The target is a gp16 family protein from Neisseriaceae; the sequence here may be just one domain of it.

Target: MNKHNRNSMIAKIKIGQQQLCIEDSAYRALLVRLTGKSTCTQMNQDELECVIREMCRLGFKPTKPKRYAKPNHRKSNTVMMDKVAALLADNKLPWNYAHKLAKHMFGVDRVQWLNDWHLHKLIAALQIHADRIYEEHEPCHSKV

The site is mostly one helix, running from K3 to Q19, with C40 and T41 on another helix and a loop, P65 to Y68, alongside. It mixes positive charge (K3, K14, K66, R67) with greasy patches (I10, A11, I15) and polar residues such as N7 and Q18.

The binder is a 63-residue minibinder built from helices.

Starting design: SQEEELRSQKEAIQKFFNFLLEEMGLSTEEAIIQAYRFAKENEFSEISFLMMVRDHMEYLASQ

The predicted pose of the binder on its target:
């Protein structure tokens, strides 16, 4: 596979925190106690392994490595809506801009009515082409 | 390389995101919020986070 699993170890540690139900303050105290550092970004590989080993001692059960595609879990447009809100705020754009973009791209009048696939495309457009849509007033085809 | 680091960060974010969905039973909404916080907490690139979101949406579209 790859030889540089540092970021994978950081993910495992976060997973361990969640599995063990360790609240954030206790988690930070655990990291400091084991390594003297409060964040994984400051740790070398040996320190990350130390944290993982201690979490295993506390009951963390690492899952087998998985090569699965991303899980098929369509639940919420609200988190994607929060990301849309963040992108709009960062670019000083109003919500009506996002609604017009959704209407232009997919024929949907409201961003909150987009399915996950359309919402993904909208987010990508906001990242790359946001100001172009605001200047173009071309109606999109209705696709529902 | 920088491209390899972005991919490595994206894969880490993906791993945590998948765990939240598959094992914790979070909604996509909740999992995205937690994955974003995880990425910020570890100073992972916003590009890597957005790549993870894009890949998840493409996966959903392919179902």
């Amino acid at each position: 596979m790859n030889k540089h699993n540092r970021n994978s170890m950081i993910a495992k540690i976060k997973i361990g925190q969640q599995q063990l139900c360790i609240e954030d303050s206790a988690y930070r105290a655990l990291l400091v106690r084991l390594t003297g550092k409060s964040t994984c970004t400051q740790m070398n590989q040996d320190e990350l392994e130390c944290v993982i080993r201690e979490m295993c001692r506390l009951g963390f059960k690492p899952t087998k490595p998985k090569r699965y595609a991303k899980p098929n879990h369509r639940k919420s447009n609200t988190v994607m809506m929060d990301k849309v809100a963040a992108l709009l705020a960062d670019n000083k754009l109003p919500w009506n801009y996002a609604h017009k973009l959704a209407k232009h791209m997919f024929g949907v009048d409201r961003v909150q009515w987009l399915n996950d696939w359309h919402l993904h495309k909208l987010i990508a457009a906001l990242q790359i082409h946001a100001d172009r849509i605001y200047e173009e007033h071309e109606p999109c085809h209705s696709k529902v | 390389s920088q491209e390899e680091e972005l991919r490595s960060q994206k894969e880490a974010i993906q791993k945590f995101f998948n765990f939240l969905l598959e094992e914790m039973g979070l909604s996509t909404e909740e999992a995205i919020i937690q994955a974003y916080r995880f990425a910020k907490e570890n100073e992972f690139s916003e590009i890597s986070f957005l790549m993870m979101v894009r890949d998840h949406m493409e996966y959903l579209a392919s179902q």

Its helix 1 supplies most of the contacts, with F16 and F19 lying against the target's helix. Helix 2 adds F38, N42 and E41, which forms a salt bridge with K14, and F44 follows in a loop. No binding has been measured for this document: structures and effects alike are computed.

Each step below changes the working design, the best one so far. Try to guess each answer before reading on.

## Step 1: K15D/F38Y

Is binding to the target diminished when helix 1 takes K15D and helix 2 takes F38Y? Yes, it is predicted to be far weaker, and the working design stays as it was. K15 rests on the target's A11 and I15, and F38 covers I10, A11 and K14. The model finds no reliable docking for the variant, so its new contacts can't be read. Both mutations probably put polar groups against greasy surface, though the pair can't be separated.

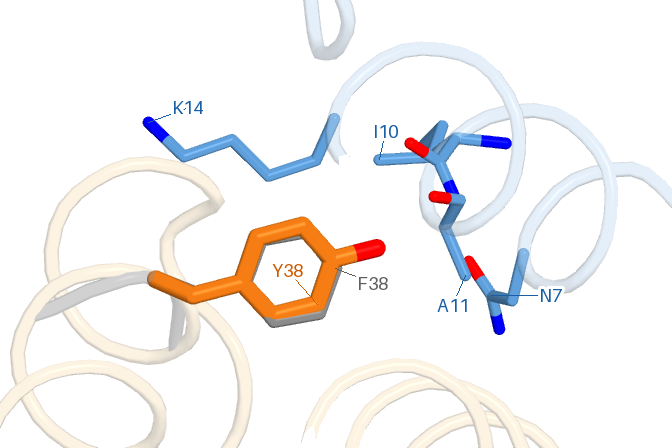
F38Y, with the old side chain in gray, the new one in orange and target residues N7, I10, A11 and K14 in blue. Throughout, dashed lines are the polar contacts of just the one model drawn; the discussion ignores those that don't recur across predictions.

## Step 2: F19G/L21Q

We need a binder at least as good as the working design. Does F19G/L21Q, both on helix 1, clear that bar? No, it is predicted to fall far short, so neither mutation is kept. F19 lies on the target's I15, Q18 and Q19, and L21 on P71. Each mutation removes greasy surface, a likely cost, but the variant has no trustworthy pose to show which matters more.

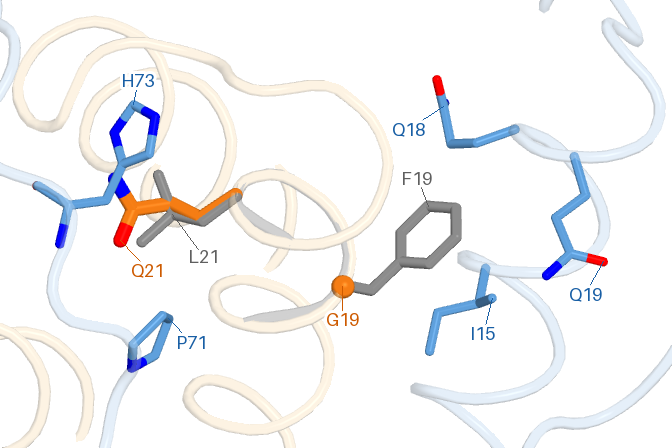
F19G and L21Q, shown with target residues I15, Q18, Q19, P71 and H73.

## Step 3: S8Y/F44V

Does S8Y on helix 1, together with F44V in the loop after helix 2, disrupt the binder's association with the target? Yes, severely, by prediction, and the working design is unchanged. S8 hydrogen-bonds to the target's N7, while F44 packs against N7 and I10. A bulky tyrosine may crowd the spot where a small serine fits, but valine also shrinks its neighbor, so the blame stays shared.

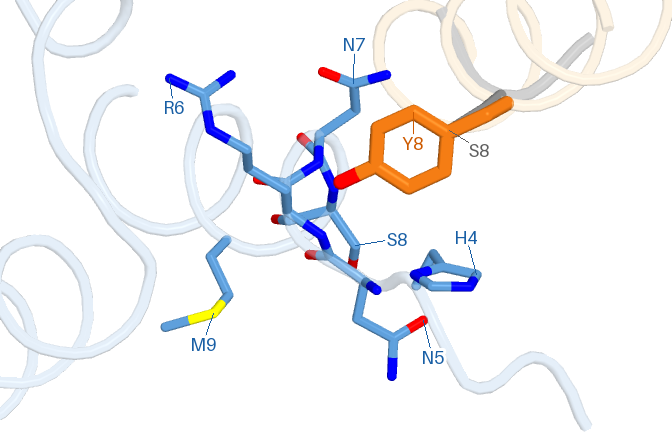
S8Y, shown with target residues H4 to M9.

## Step 4: F16W

Is binding diminished when F16, in the middle of helix 1, becomes tryptophan? Yes, the model expects a large loss, and F16 stays. This phenylalanine sits against the target's K14, I15 and Q18. Tryptophan is also aromatic but larger, so size may be the trouble. With no dependable placement for the variant, that remains a guess.

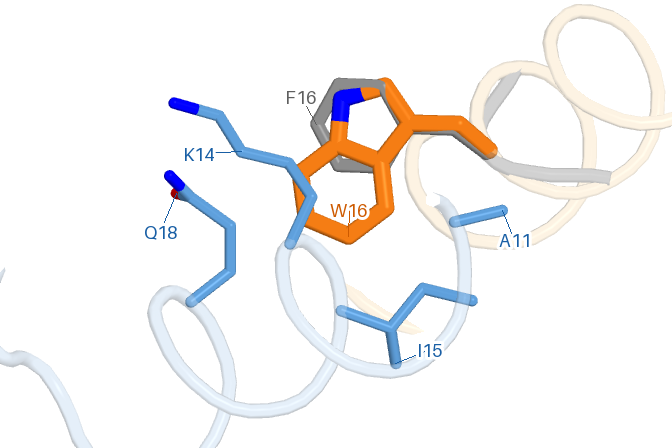
F16W, shown with target residues A11, K14, I15 and Q18.

## Step 5: L26M

L26 sits in the loop after helix 1. Is L26M at least as good as the working design? No, it is predicted to be far worse, and L26 stays. That is surprising, because L26 only grazes the target's H73 and methionine is greasy too. The contacts don't explain the loss.

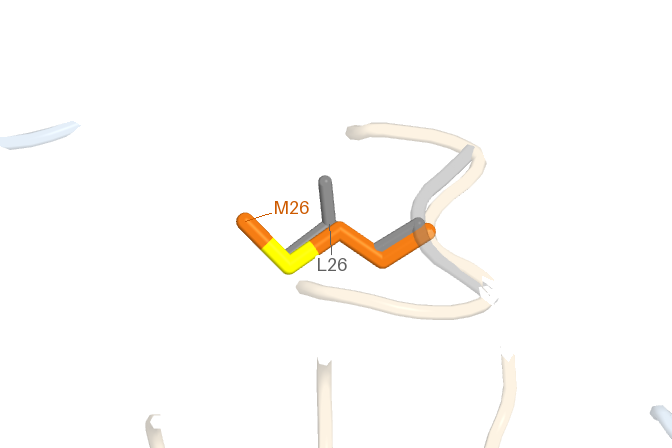
L26M, with no target residue close enough to be drawn.

## Step 6: N18L/T28S

Does N18L on helix 1, with T28S on helix 2, disrupt association with the target? No, association is predicted to improve, and both mutations are carried forward. N18 sits against the target's P71; in a shifted pose, L18 packs on Y68 instead. E22 now reaches K66, E23 hydrogen-bonds to T63, and E41 adds a salt bridge with R28. Greasy leucine probably suits the tyrosine's ring, though residue 28 changes too, without touching the target before or after.

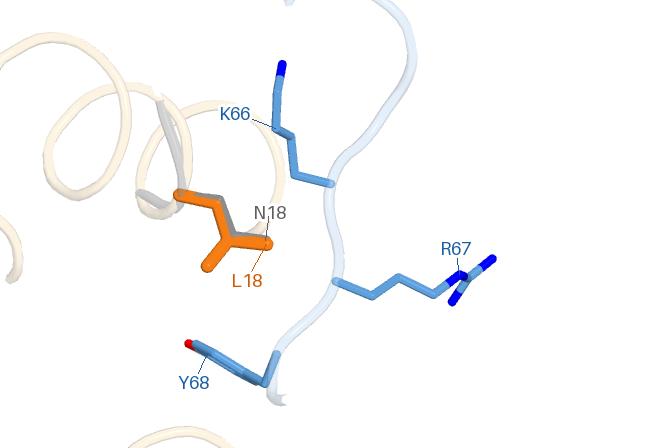
N18L, shown with target residues K66, R67 and Y68.

## Step 7: F38I

F38 returns, this time alone. Is binding diminished by F38I? Yes, and the predicted drop is large, so phenylalanine stays. It covers the target's I10, A11 and K14. Isoleucine is greasy but has no aromatic ring, which suggests that greasiness alone isn't enough here. The variant's own pose is too uncertain to confirm it.

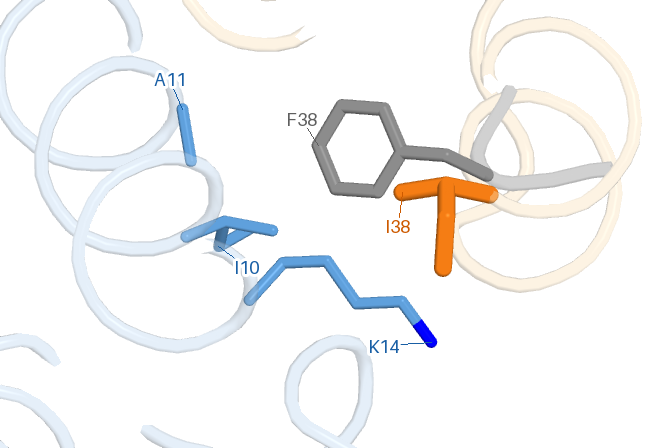
F38I, shown with target residues I10, A11 and K14.

## Step 8: E23I

Does E23I, near the end of helix 1, match the working design? No, it is predicted to fall far below it, and E23 remains. In the working design E23 hydrogen-bonds to the target's T63. Isoleucine's side chain can't form such a bond, a plausible reason for the loss, although no clear docking emerges for the variant.

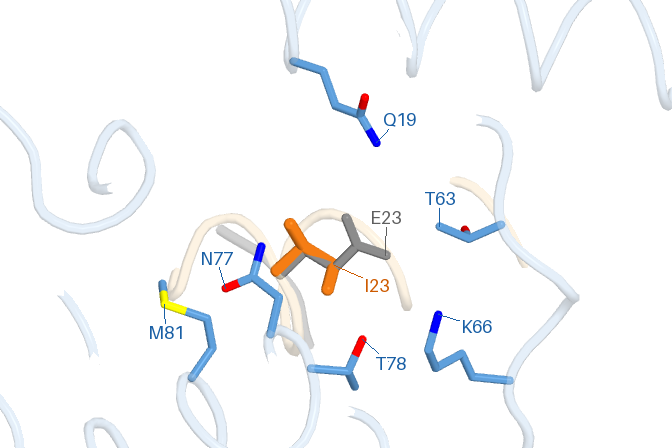
E23I, shown with target residues Q19, T63, K66, N77, T78 and M81.

## Step 9: F16Y/M24V

Does F16Y/M24V, two mutations on helix 1, disrupt the binder's association with the target? Yes, heavily, according to the model, and both are dropped. F16 now packs on the target's K14 and Q18, and M24 also touches Q18. Tyrosine brings a polar hydroxyl and valine a shorter side chain; either might hurt, and the pair doesn't say which.

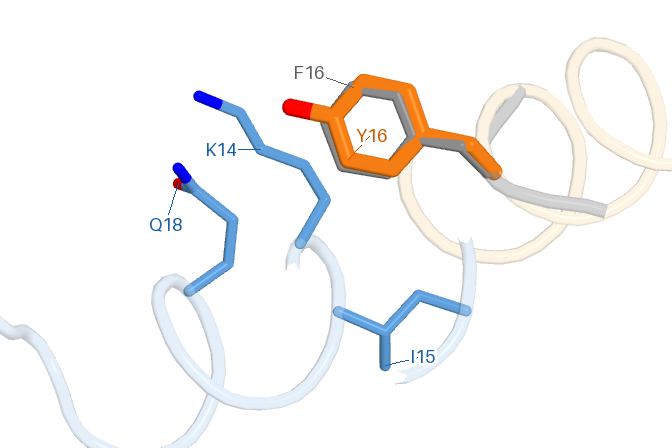
F16Y, shown with target residues K14, I15 and Q18.

## Step 10: F19E

Is binding diminished when F19 on helix 1 becomes glutamate? Yes, the predicted loss is large, and F19 stays. Its ring lies on the target's I15, Q18 and Q19. Glutamate would probably bring a charge to a place that wants greasy surface, even with lysines elsewhere in the site. The model offers no firm pose to check against.

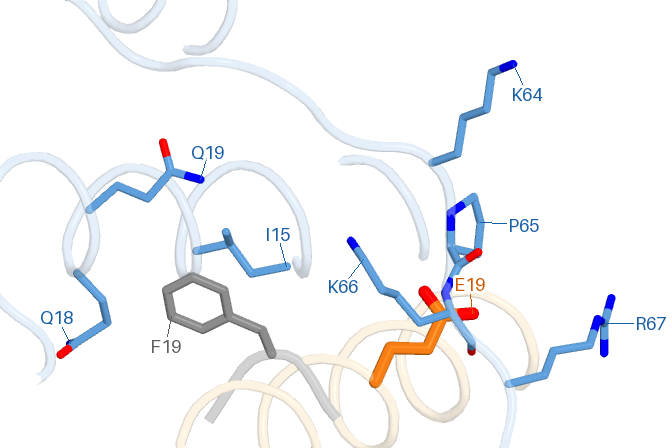
F19E, shown with target residues I15, Q18, Q19, K64, P65, K66 and R67.

## Step 11: E5L/E41K

Can E5L on helix 1 and E41K on helix 2 together equal the working design? No, they are predicted to leave it far behind, and neither is kept. E5 hydrogen-bonds to the target's N7, and E41 forms salt bridges with K14 and R28. Lysine at 41 would set positive charge against positive charge, a likely penalty, but the lost E5 may contribute as well.

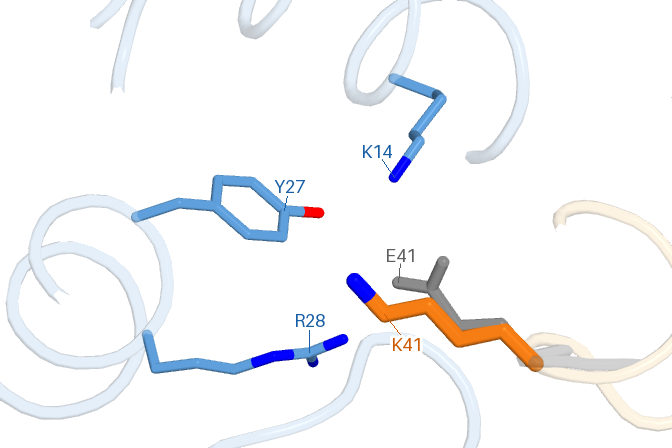
E41K, shown with target residues K14, Y27 and R28.

## Step 12: E22W/N42V

Does E22W on helix 1, paired with N42V on helix 2, disrupt association? Yes, the model predicts a severe loss, and the working design stands. E22 lies along the target's K66, while N42 rests on I10. Tryptophan gives up a negative charge beside a lysine, which may matter. N42V can't be judged apart from it.

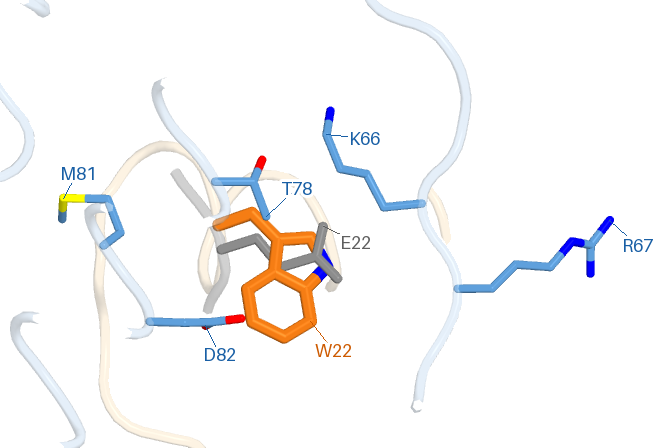
E22W, shown with target residues K66, R67, T78, M81 and D82.

## Step 13: F44Y

Is binding diminished by F44Y, in the loop after helix 2? Yes, it is predicted to be much weaker, so F44 stays. Here the variant's contacts can be read: Y44 gains a hydrogen bond to the target's N7 but loses I10. The pose shifts, and E23 loses its bond to T63. The extra hydroxyl seems a poor trade for greasy contact.

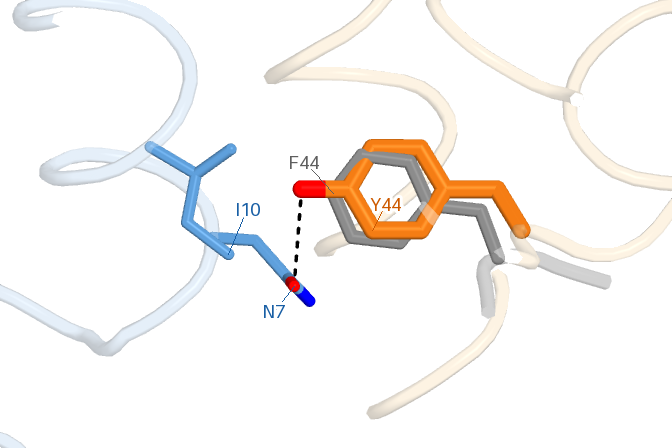
F44Y, shown with target residues N7 and I10.

## Step 14: L18V/M24D

Does L18V/M24D, again on helix 1, reach the standard of the working design? No, it is predicted to miss by a wide margin, and both mutations are discarded. L18 packs on the target's Y68 and M24 on Q18. Valine offers less greasy surface and aspartate adds charge, so either could be costly.

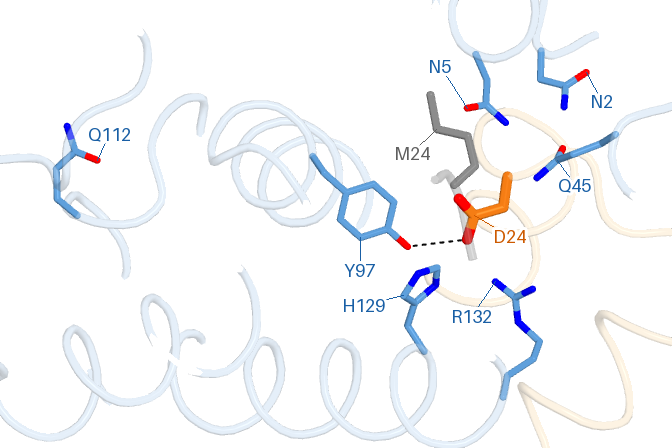
M24D, shown with target residues N2, N5, Q45, Y97, Q112, H129 and R132.

## Step 15: R7E/Q14E

Does R7E/Q14E, which adds two negative charges to helix 1, disrupt association with the target? No, association is predicted to strengthen, and both mutations are carried forward. R7 has no steady contact before or after, and residue 14 only brushes Y68. In the shifted pose, L18 and E22 pack on P65, and E22 hydrogen-bonds to the backbone of R67. E23 loses T63, and Y59 loses Y68. More negative charge may suit this positively charged site.

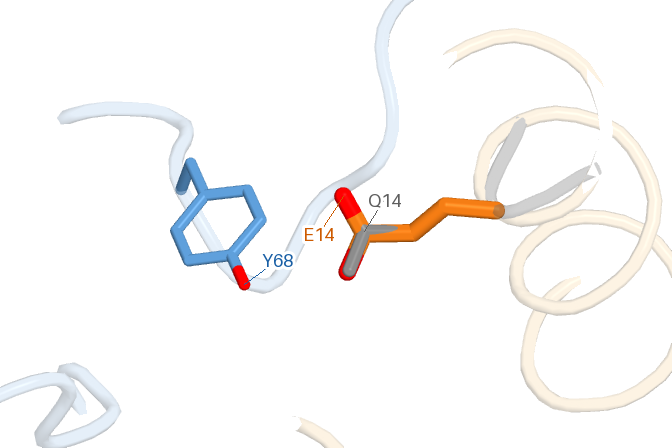
Q14E, shown with target residue Y68.

## Step 16: E23W

Position 23 returns. Is binding diminished by E23W? No, it is predicted to be enhanced, and W23 joins the working design. The hydrogen bond to T63 is already gone by now, and E23 merely skims T63 and K66. W23 packs on the target's Q19 instead. A broad aromatic surface probably makes better use of this spot than a glutamate with little to hold.

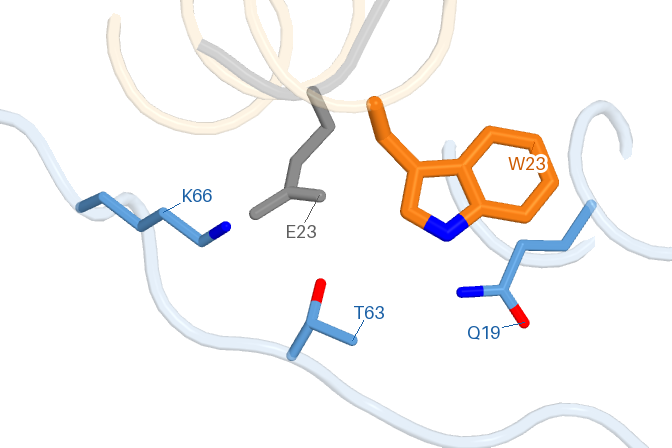
E23W, shown with target residues Q19, T63 and K66.

## Step 17: F16W/S28T

Tryptophan gets another try at 16, with S28T on helix 2. Is this variant as good as the working design? No, it is predicted to be far worse, and both mutations are rejected. W16 actually gains I15 while keeping K14 and Q18. Elsewhere, though, L18 loses P65 and R67, and E22 loses its hydrogen bond to the backbone of K66. The larger ring may fit only by shifting the binder; residue 28 has no steady contact either way.

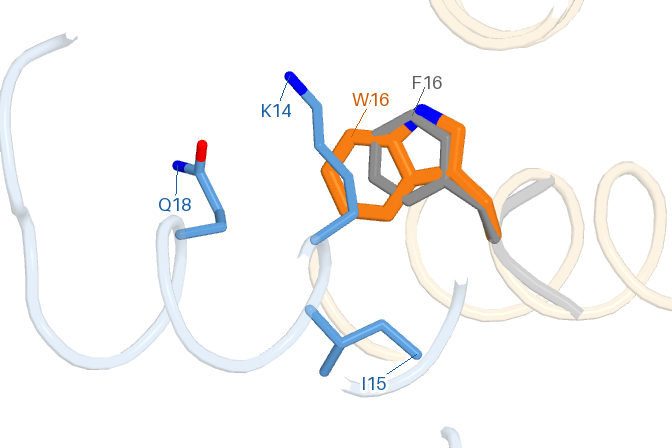
F16W, shown with target residues K14, I15 and Q18.

## Step 18: S8G/L18I

Does S8G/L18I, on helix 1, disrupt the binder's association with the target? Yes, it is predicted to be worse, though not by the widest of margins, and the working design is kept. S8 packs on H4 and hydrogen-bonds to N7; G8 hardly meets N7, and E5 loses its bond there too. I18 still packs on P65 and R67. Glycine has no side chain to bond with, so S8G looks the likelier culprit, but the two aren't tested apart.

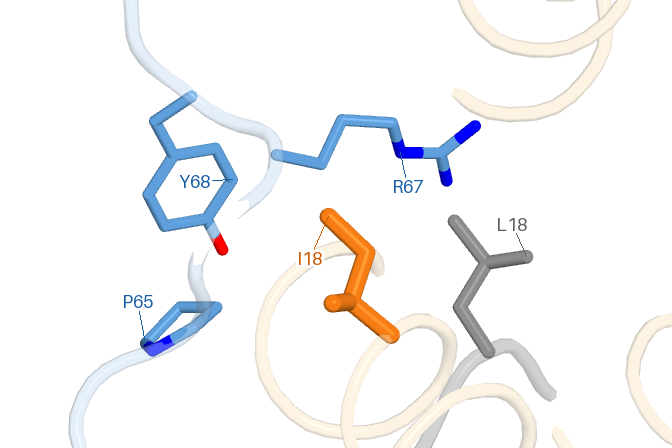
L18I, shown with target residues P65, R67 and Y68.

## What this target wants from a binder

The overall best is the design from step 16, carrying N18L, T28S, R7E, Q14E and E23W. It is predicted to be far better than the start.

Final design: SQEEELESQKEAIEKFFLFLLEWMGLSSEEAIIQAYRFAKENEFSEISFLMMVRDHMEYLASQ

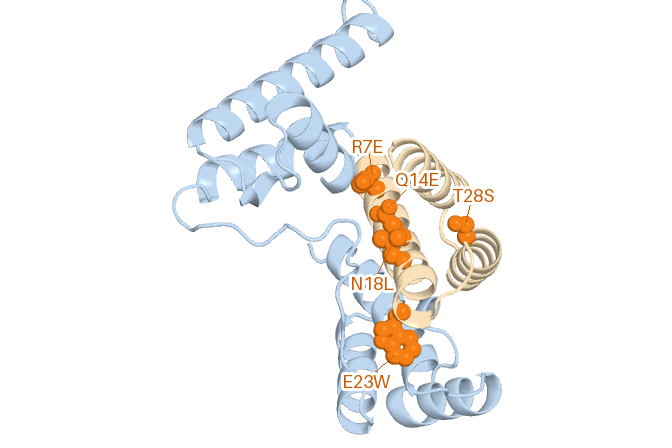
The whole final complex, with the target in pale blue, the binder in pale orange and the changed side chains as orange spheres.

The predictions favor phenylalanine at 16, 19, 38 and 44, facing the greasy and polar stretch from N7 to Q19. Single mutations argue against tryptophan at 16, glutamate at 19, isoleucine at 38 and tyrosine at 44. The other replacements there also lose, but in company.

Beside the loop, leucine is favored at 18, where it meets P65 and R67; asparagine, valine and isoleucine all do less well, always alongside another mutation. Tryptophan at 23 is better supported, since it wins alone.

Acidic side chains appear to suit the target's positive charges: E41 faces K14, and E22 lies by K66 and R67. Glutamates at 7 and 14 help as a pair, for reasons the contacts leave open. Near N7, keep E5 and the small, polar S8.

What to avoid, then, is polar or charged replacements for the phenylalanines, and probably positive charge at 41. Leave L26 alone too, even though its contacts don't show why.